Scientist: The target is nitrilotriacetate monooxygenase from Pseudomonadota, possibly just one domain of it, and the binder is a 63-residue miniprotein.

Target sequence: MNAAQTSPDLAAHDLVDDFKAAMRLLAASVTIITAGQKEARRGLTATAVCSLSMTPPSMLVCVNRLGEAHAAITSTGAFCVNILAETDEEIAKRFAGHGGAVGQDKFLDADWLELATGSPALDSALVNIDCVVSEVTQTESHSVFFGTVKKVRLNPAKRPLLHFNRNFFSLPGQDDA

Starting binder: QQEFTEEEALKIYFNLIYNQWFYFGLDYPGNGKLSAEEEEKIYKRARRIIRYRVERGELKLRR

The two are predicted to dock like this:
Amino acid sequence: MNAAQTSPDLAAHDLVDDFKAAMRLLAASVTIITAGQKEARRGLTATAVCSLSMTPPSMLVCVNRLGEAHAAITSTGAFCVNILAETDEEIAKRFAGHGGAVGQDKFLDADWLELATGSPALDSALVNIDCVVSEVTQTESHSVFFGTVKKVRLNPAKRPLLHFNRNFFSLPGQDDA
Amino acid sequence: QQEFTEEEALKIYFNLIYNQWFYFGLDYPGNGKLSAEEEEKIYKRARRIIRYRVERGELKLRR
Repeated sequence: MNAAQTSPDLAAHDLVDDFKAAMRLLAASVTIITAGQKEARRGLTATAVCSLSMTPPSMLVCVNRLGEAHAAITSTGAFCVNILAETDEEIAKRFAGHGGAVGQDKFLDADWLELATGSPALDSALVNIDCVVSEVTQTESHSVFFGTVKKVRLNPAKRPLLHFNRNFFSLPGQDDA
Repeated sequence: QQEFTEEEALKIYFNLIYNQWFYFGLDYPGNGKLSAEEEEKIYKRARRIIRYRVERGELKLRR
């Protein structure tokens, strides 16, 4: 063990860098979180989502307070979690910042539905989970939005878009034998 | 209601964009280092996002 370092050349990894690297290794389903309507609609690609309870059906999402989606969720009191299909890689990249589009321009070139709350629901997605905000916990950098589920739309013949270690990928296919 | 100096906003949006590029492997070579050119690319995008949001009343800057 060598916990004490006295030389500049004996580097310990910065905790922040180690944590960022660790989070890339947490394999996850890719989502787009969307909120707002018309030209005020916003969204972000995210993996920081999880179910909370079945009684009532509820989930949470973690959203940076200065990200585009935060204000839209706050002002409407609603959001949709779009669990992406394997064919949604390009829109996932777009909502993560690839290609320079901002605001509602990210929504052009795809088909969007409205379910229960008016939040945009991606037509091509594997699952849309449309929520009304029930509670918000705010930290210095992020809000955790808790949502009561009002509508679920499923496309169960589709397969999920996954992320691991800086790569998007699909589950191995049934016909990969 | 979110009020930042321009410098604070730039730092925050730079990190937001960088973290997304780092995490998802977007428009970033993946070697763990940013060239001055890449760094300036992220700053340009941060300034564009800030301007867009200020013009729409979604972000307020203070001195």

What does the site look like?

Colleague: It takes in the target's helical K20, R24 and A96, strand residues R42, T45, H163 and F168, and loops around L66, G97 to G103, and R166. The binder meets it mainly with two helices and the loop after the first. Every structure here is computed, and each effect on binding is a judgment from a prediction model, with nothing measured.

Scientist: The first round puts F24Q into the binder's first helix. What happens?

Colleague: It is predicted to bind more weakly. F24 lies against the target's T45, A96, H163 and F168, and with glutamine the binder has no reliable placement. A polar amide is probably a poor substitute for a ring on this largely nonpolar patch.

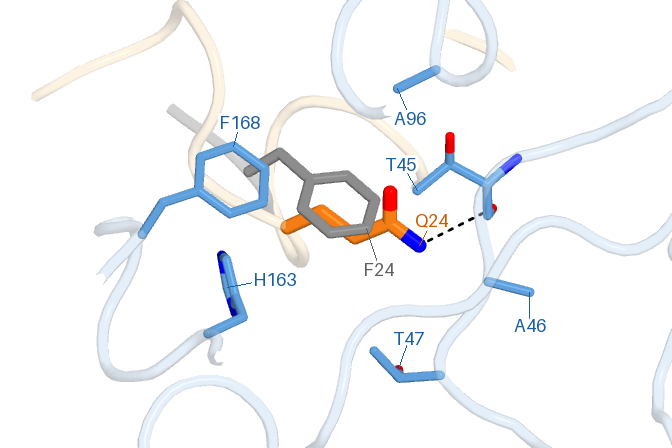
F24Q beside target T45, A96, H163 and F168, with the old side chain gray, the new one orange and target residues blue. Dashes in these pictures mark polar contacts in a single prediction; the text counts only contacts that most of the models share.

Scientist: What about R45Y, in the second helix?

Colleague: The modelled interface improves, and this becomes the current lead. Arginine rests on the target's G97 and G100 and hydrogen-bonds to the backbone of G97 and A101. Tyrosine keeps the packing and the A101 bond and adds V102, though binder Y28 loses a backbone bond to target R166. Glycines leave the backbone exposed, which may suit a flat ring.

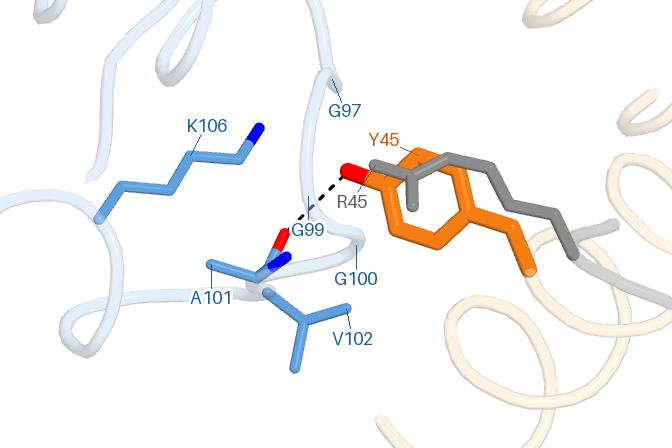
R45Y with target G97, G100, A101 and V102.

Scientist: The next round combines N19I, in the first helix, with Y45F.

Colleague: That scores far below the current lead. N19 only grazes the target's K20, and isoleucine finds no lasting partner. Phenylalanine packs as Y45 does but lacks the hydroxyl, and the bond to target A101 goes. Binder Y23 also loses a hydrogen bond to target H163. The missing hydroxyl may matter, but neither replacement can be blamed alone.

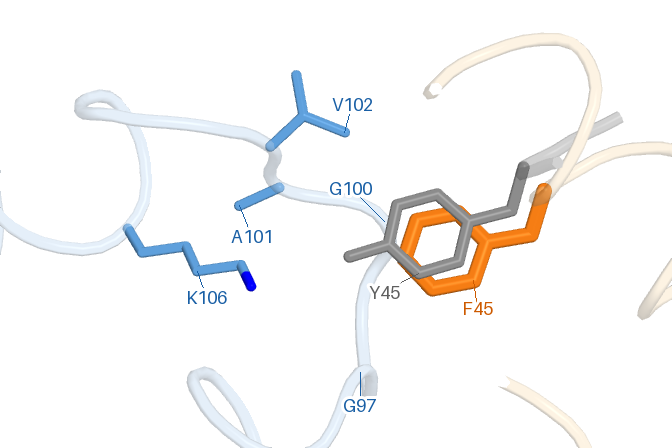
Y45F with target G97, G100, A101 and V102.

Scientist: And Y23L, in the first helix?

Colleague: The predicted effect is strongly negative. Y23 sits against the target's R24 and H163 and hydrogen-bonds to T47 and H163. Leucine touches M23 and R24 and keeps a backbone bond to H163, but loses the side-chain bonds, while binder F22 lets go of target R166. The position seems to need a ring with a polar tip.

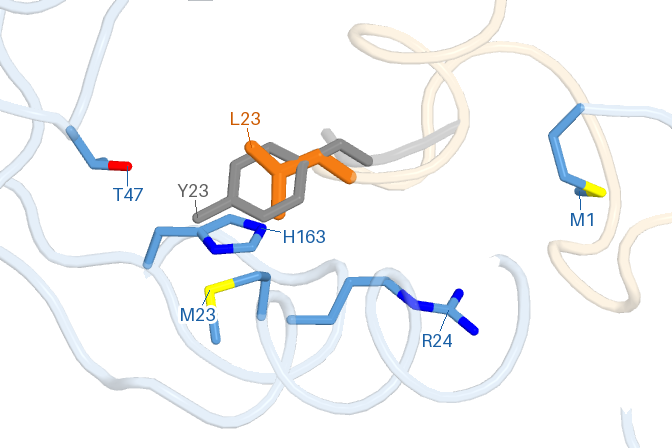
Y23L with target M23, R24, T47 and H163.

Scientist: How does F24N fare together with P29T, in the following loop?

Colleague: The modelled interface deteriorates sharply. F24's packing around the target's T45, A96 and F168 is given up, as is P29's faint touch on R166, and no dependable binding arrangement emerges. Given the glutamine result, I suspect the lost ring, although threonine may contribute.

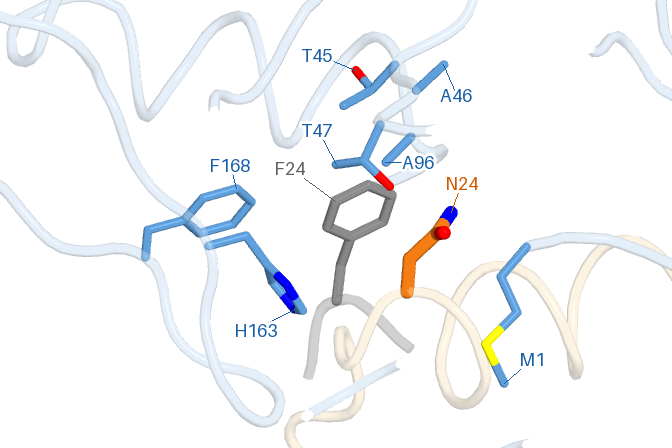
F24N, laid onto the earlier design's pose, with target T45, A96, H163 and F168.

Scientist: What does E58V do, in the loop after the second helix?

Colleague: It is predicted to be harmful. E58 forms a salt bridge with the target's R42 in the starting design, but has no persistent contact in the current lead, and neither does valine. Binder Y45 loses its hold on target G97 and A101, and binder F4 leaves L66, so the effect may be indirect.

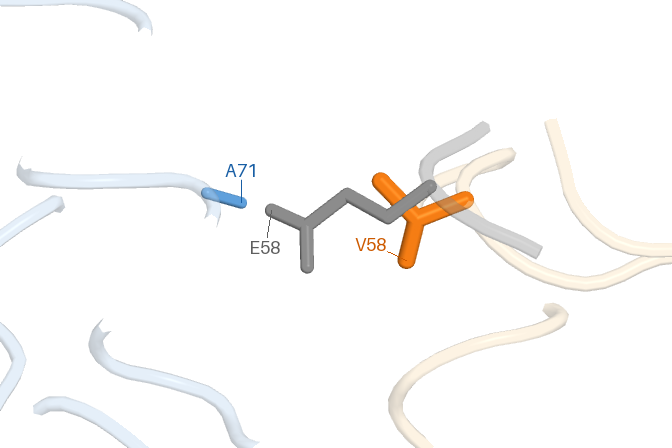
E58V near target A71.

Scientist: Back at binder position 23, what about Y23H?

Colleague: It scores below the current lead. Histidine preserves the packing on the target's R24 and H163 and the backbone bond, but not the side-chain bonds to T47 and H163. The drop is smaller than with leucine, suggesting that a ring does part of the job and tyrosine's hydroxyl adds to it.

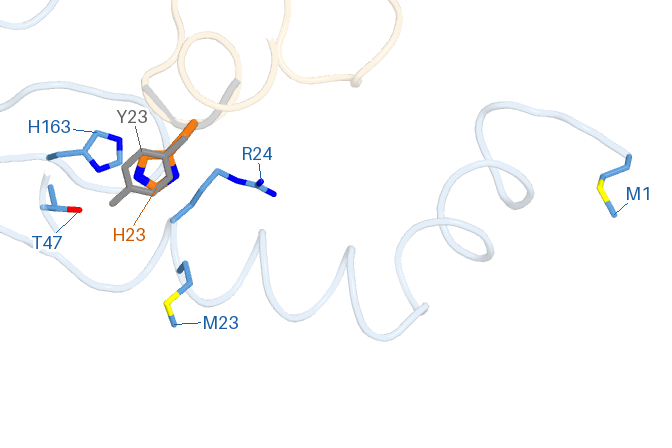
Y23H with target R24, T47 and H163.

Scientist: Now two loop replacements, G30Q and E58Y.

Colleague: The pair is predicted to bind much more weakly. Q30 makes a backbone bond to the target's R166, which glycine only brushes, and Y58 just reaches R42. However, binder Y45 loses target G97, A101 and V102. That loosening could outweigh the new bond, though I can't assign it to either replacement.

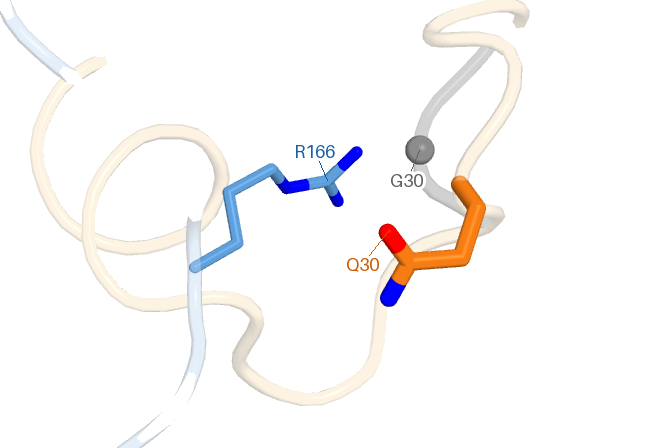
G30Q near target R166.

Scientist: What about N19M on its own?

Colleague: The predicted effect is negative. Methionine packs against the target's K20, where asparagine makes only slight contact. Binder F22 trades packing on target R166 for K20, and binder P29 gains a backbone bond to R166. These contacts don't clearly explain the decline.

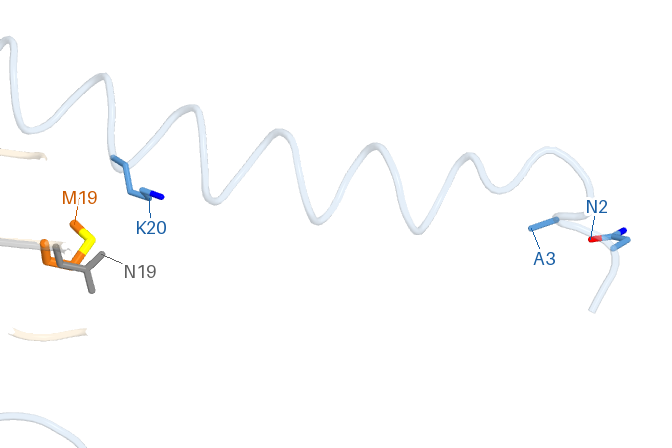
N19M with target K20.

Scientist: And E58L?

Colleague: It is predicted to bind more weakly. Leucine reaches the target's A71, which glutamate doesn't in this lead, but binder R53 loses its bond to the backbone of target L66. Like valine, leucine removes a negative charge that may be useful near the target's R42.

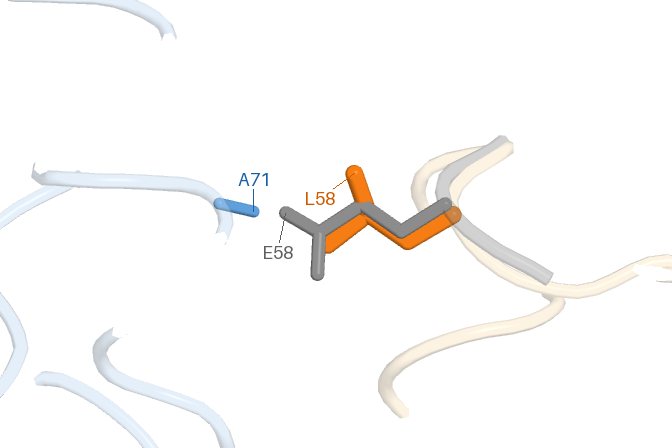
E58L with target A71.

Scientist: The next round has L16Y, in the first helix.

Colleague: This is predicted to bind more tightly, and it joins R45Y in the current lead. Leucine lies against the target's N64 and L66, and tyrosine extends that to G67. Binder F4 loses target L66 and binder Q20 loses a backbone contact with T45, but the broader ring plausibly covers the loop well enough to compensate.

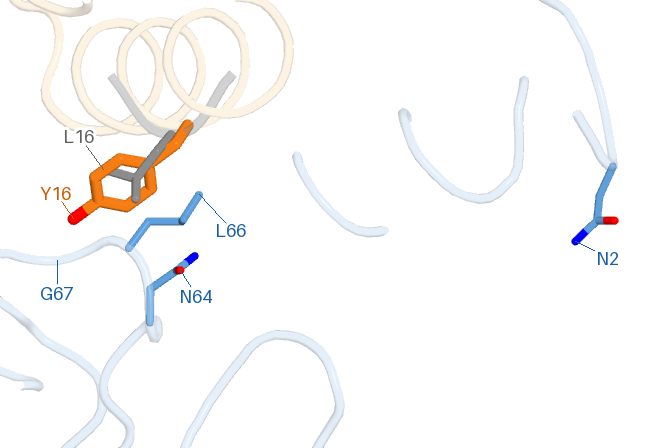
L16Y with target N64, L66 and G67.

Scientist: What if Y23H comes with R53I, in the second helix?

Colleague: The modelled interface deteriorates badly. H23 again lacks the side-chain bonds to the target's T47 and H163. Isoleucine cannot replace R53's hydrogen bond to the backbone of target L66, and binder Y16 loses L66 too. The drop exceeds that of Y23H alone, hinting that R53 matters, although the lead has changed in between.

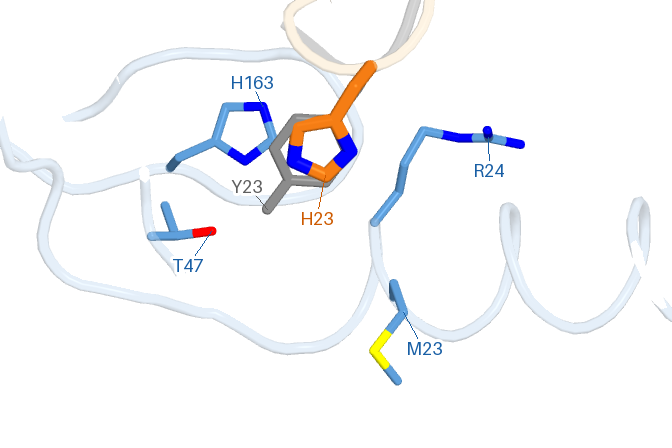
Y23H with target R24, T47 and H163.

Scientist: How about Q20Y, in the first helix?

Colleague: It is predicted to be harmless but no real help, so the current lead keeps Q20. Glutamine hardly meets the target's T45, whereas tyrosine bonds to its backbone and packs against L44 and A96. Meanwhile binder F24 loses A96, so the gain and loss may cancel.

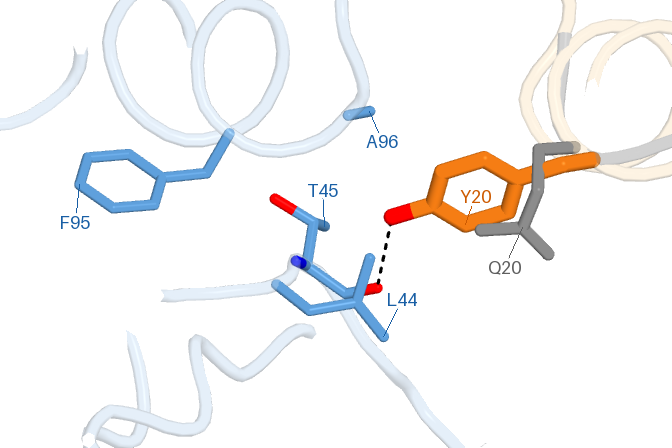
Q20Y with target L44, T45 and A96.

Scientist: And F24V?

Colleague: It scores far below the current lead. With valine replacing the ring that spans the target's T45, A96, H163 and F168, the binder cannot be placed with confidence. Valine is nonpolar, so hydrophobicity alone appears insufficient. All the replacements here point to a need for phenylalanine's size and shape.

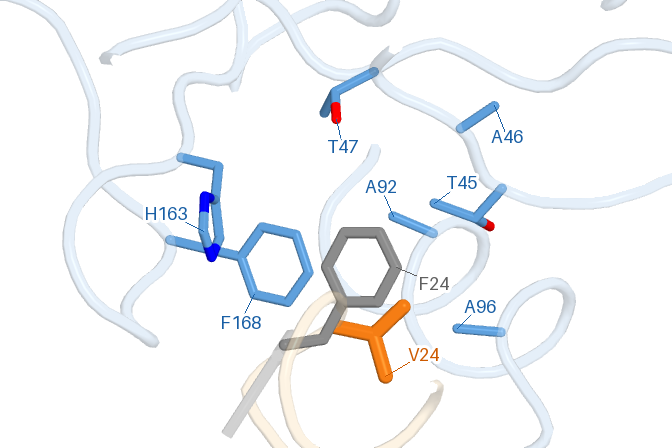
F24V, laid onto the earlier design's pose, with target T45, A96, H163 and F168.

Scientist: What happens with Y16H?

Colleague: The predicted effect is negative. Histidine keeps the target's N64 and L66 and adds a hydrogen bond to N64, but gives up G67. Leucine also misses G67 and also scores below tyrosine, so coverage seems to count for more here than an extra bond.

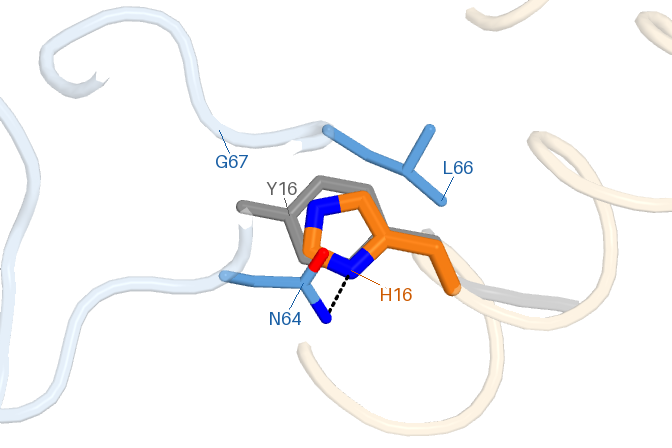
Y16H with target N64, L66 and G67.

Scientist: What about reversing a charge with E58K?

Colleague: That is predicted to be very harmful. In this lead E58 rests against the target's A71, while lysine settles on nothing. Binder W21 loses a bond to the backbone of target A96, and binder Y45 loses V102. Repulsion from the target's R42 is plausible, and would fit the decline in every variant that removes this glutamate.

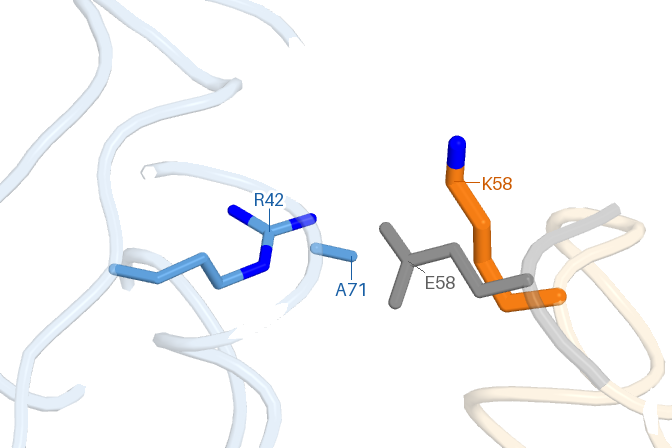
E58K near target R42 and A71.

Scientist: This round pairs Q2L, in the first strand, with Y52L, in the second helix.

Colleague: The modelled interface improves, and both enter the current lead. L2 packs against the target's R65, where glutamine has no stable contact. Y52 bonds to target R42 and touches R42, V102 and G103, while leucine keeps only V102. Binder Y45 gains a hydrogen bond to target K106, and binder R53 one to the backbone of R65. The smaller side chain may let the helix settle, but the credit can't be divided between the replacements.

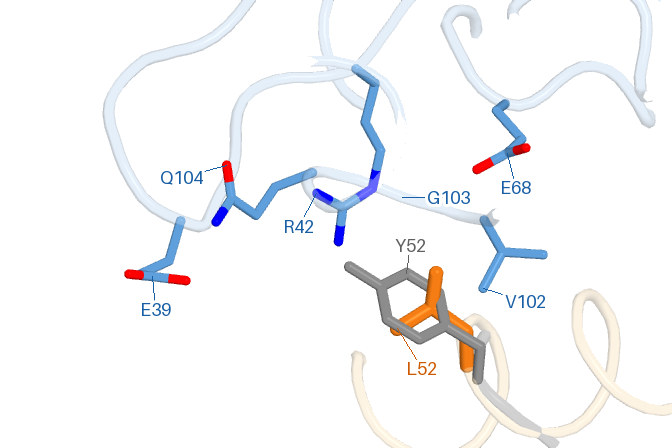
Y52L with target R42, V102 and G103.

Scientist: Which design comes out best overall?

Colleague: That one, carrying Q2L, L16Y, R45Y and Y52L. It scores far above the start, and its predicted interface is confident.

Final binder: QLEFTEEEALKIYFNYIYNQWFYFGLDYPGNGKLSAEEEEKIYKYARRIIRLRVERGELKLRR

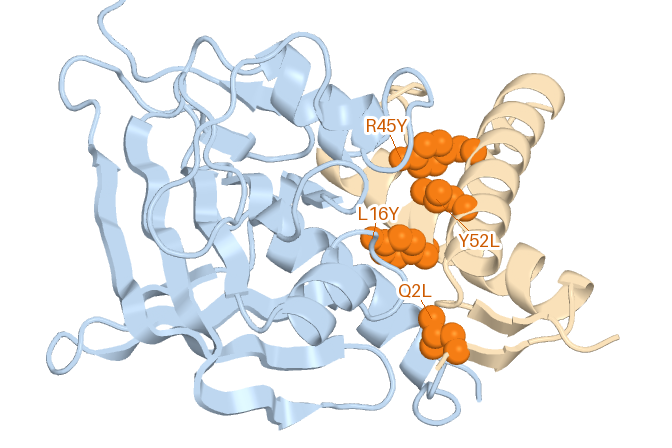
The final complex, with the target pale blue, the binder pale orange and side chains that differ from the start as orange spheres.

Scientist: So what does this target want from a binder?

Colleague: The predictions favor an aromatic pair at the end of the binder's first helix: F24 on the target's T45, A96, H163 and F168, and Y23 bonding to T47 and H163. They also favor tyrosine at binder position 16, covering the target's N64, L66 and G67, and at 45, lying on the glycine-rich loop and bonding to A101. The binder's leucines at 2 and 52 are supported only as a pair. Its R53, which bonds to the target backbone at R65 and L66, looks worth keeping, as do N19 and E58, while position 20 tolerates tyrosine.

The predictions argue against smaller or polar side chains at binder position 24, losing the hydroxyl at 23, nonpolar replacements at 19, and removing or especially reversing the charge at 58. They also caution against valuing a new contact by itself, since several appear in designs that lose contacts elsewhere and are predicted to bind more weakly.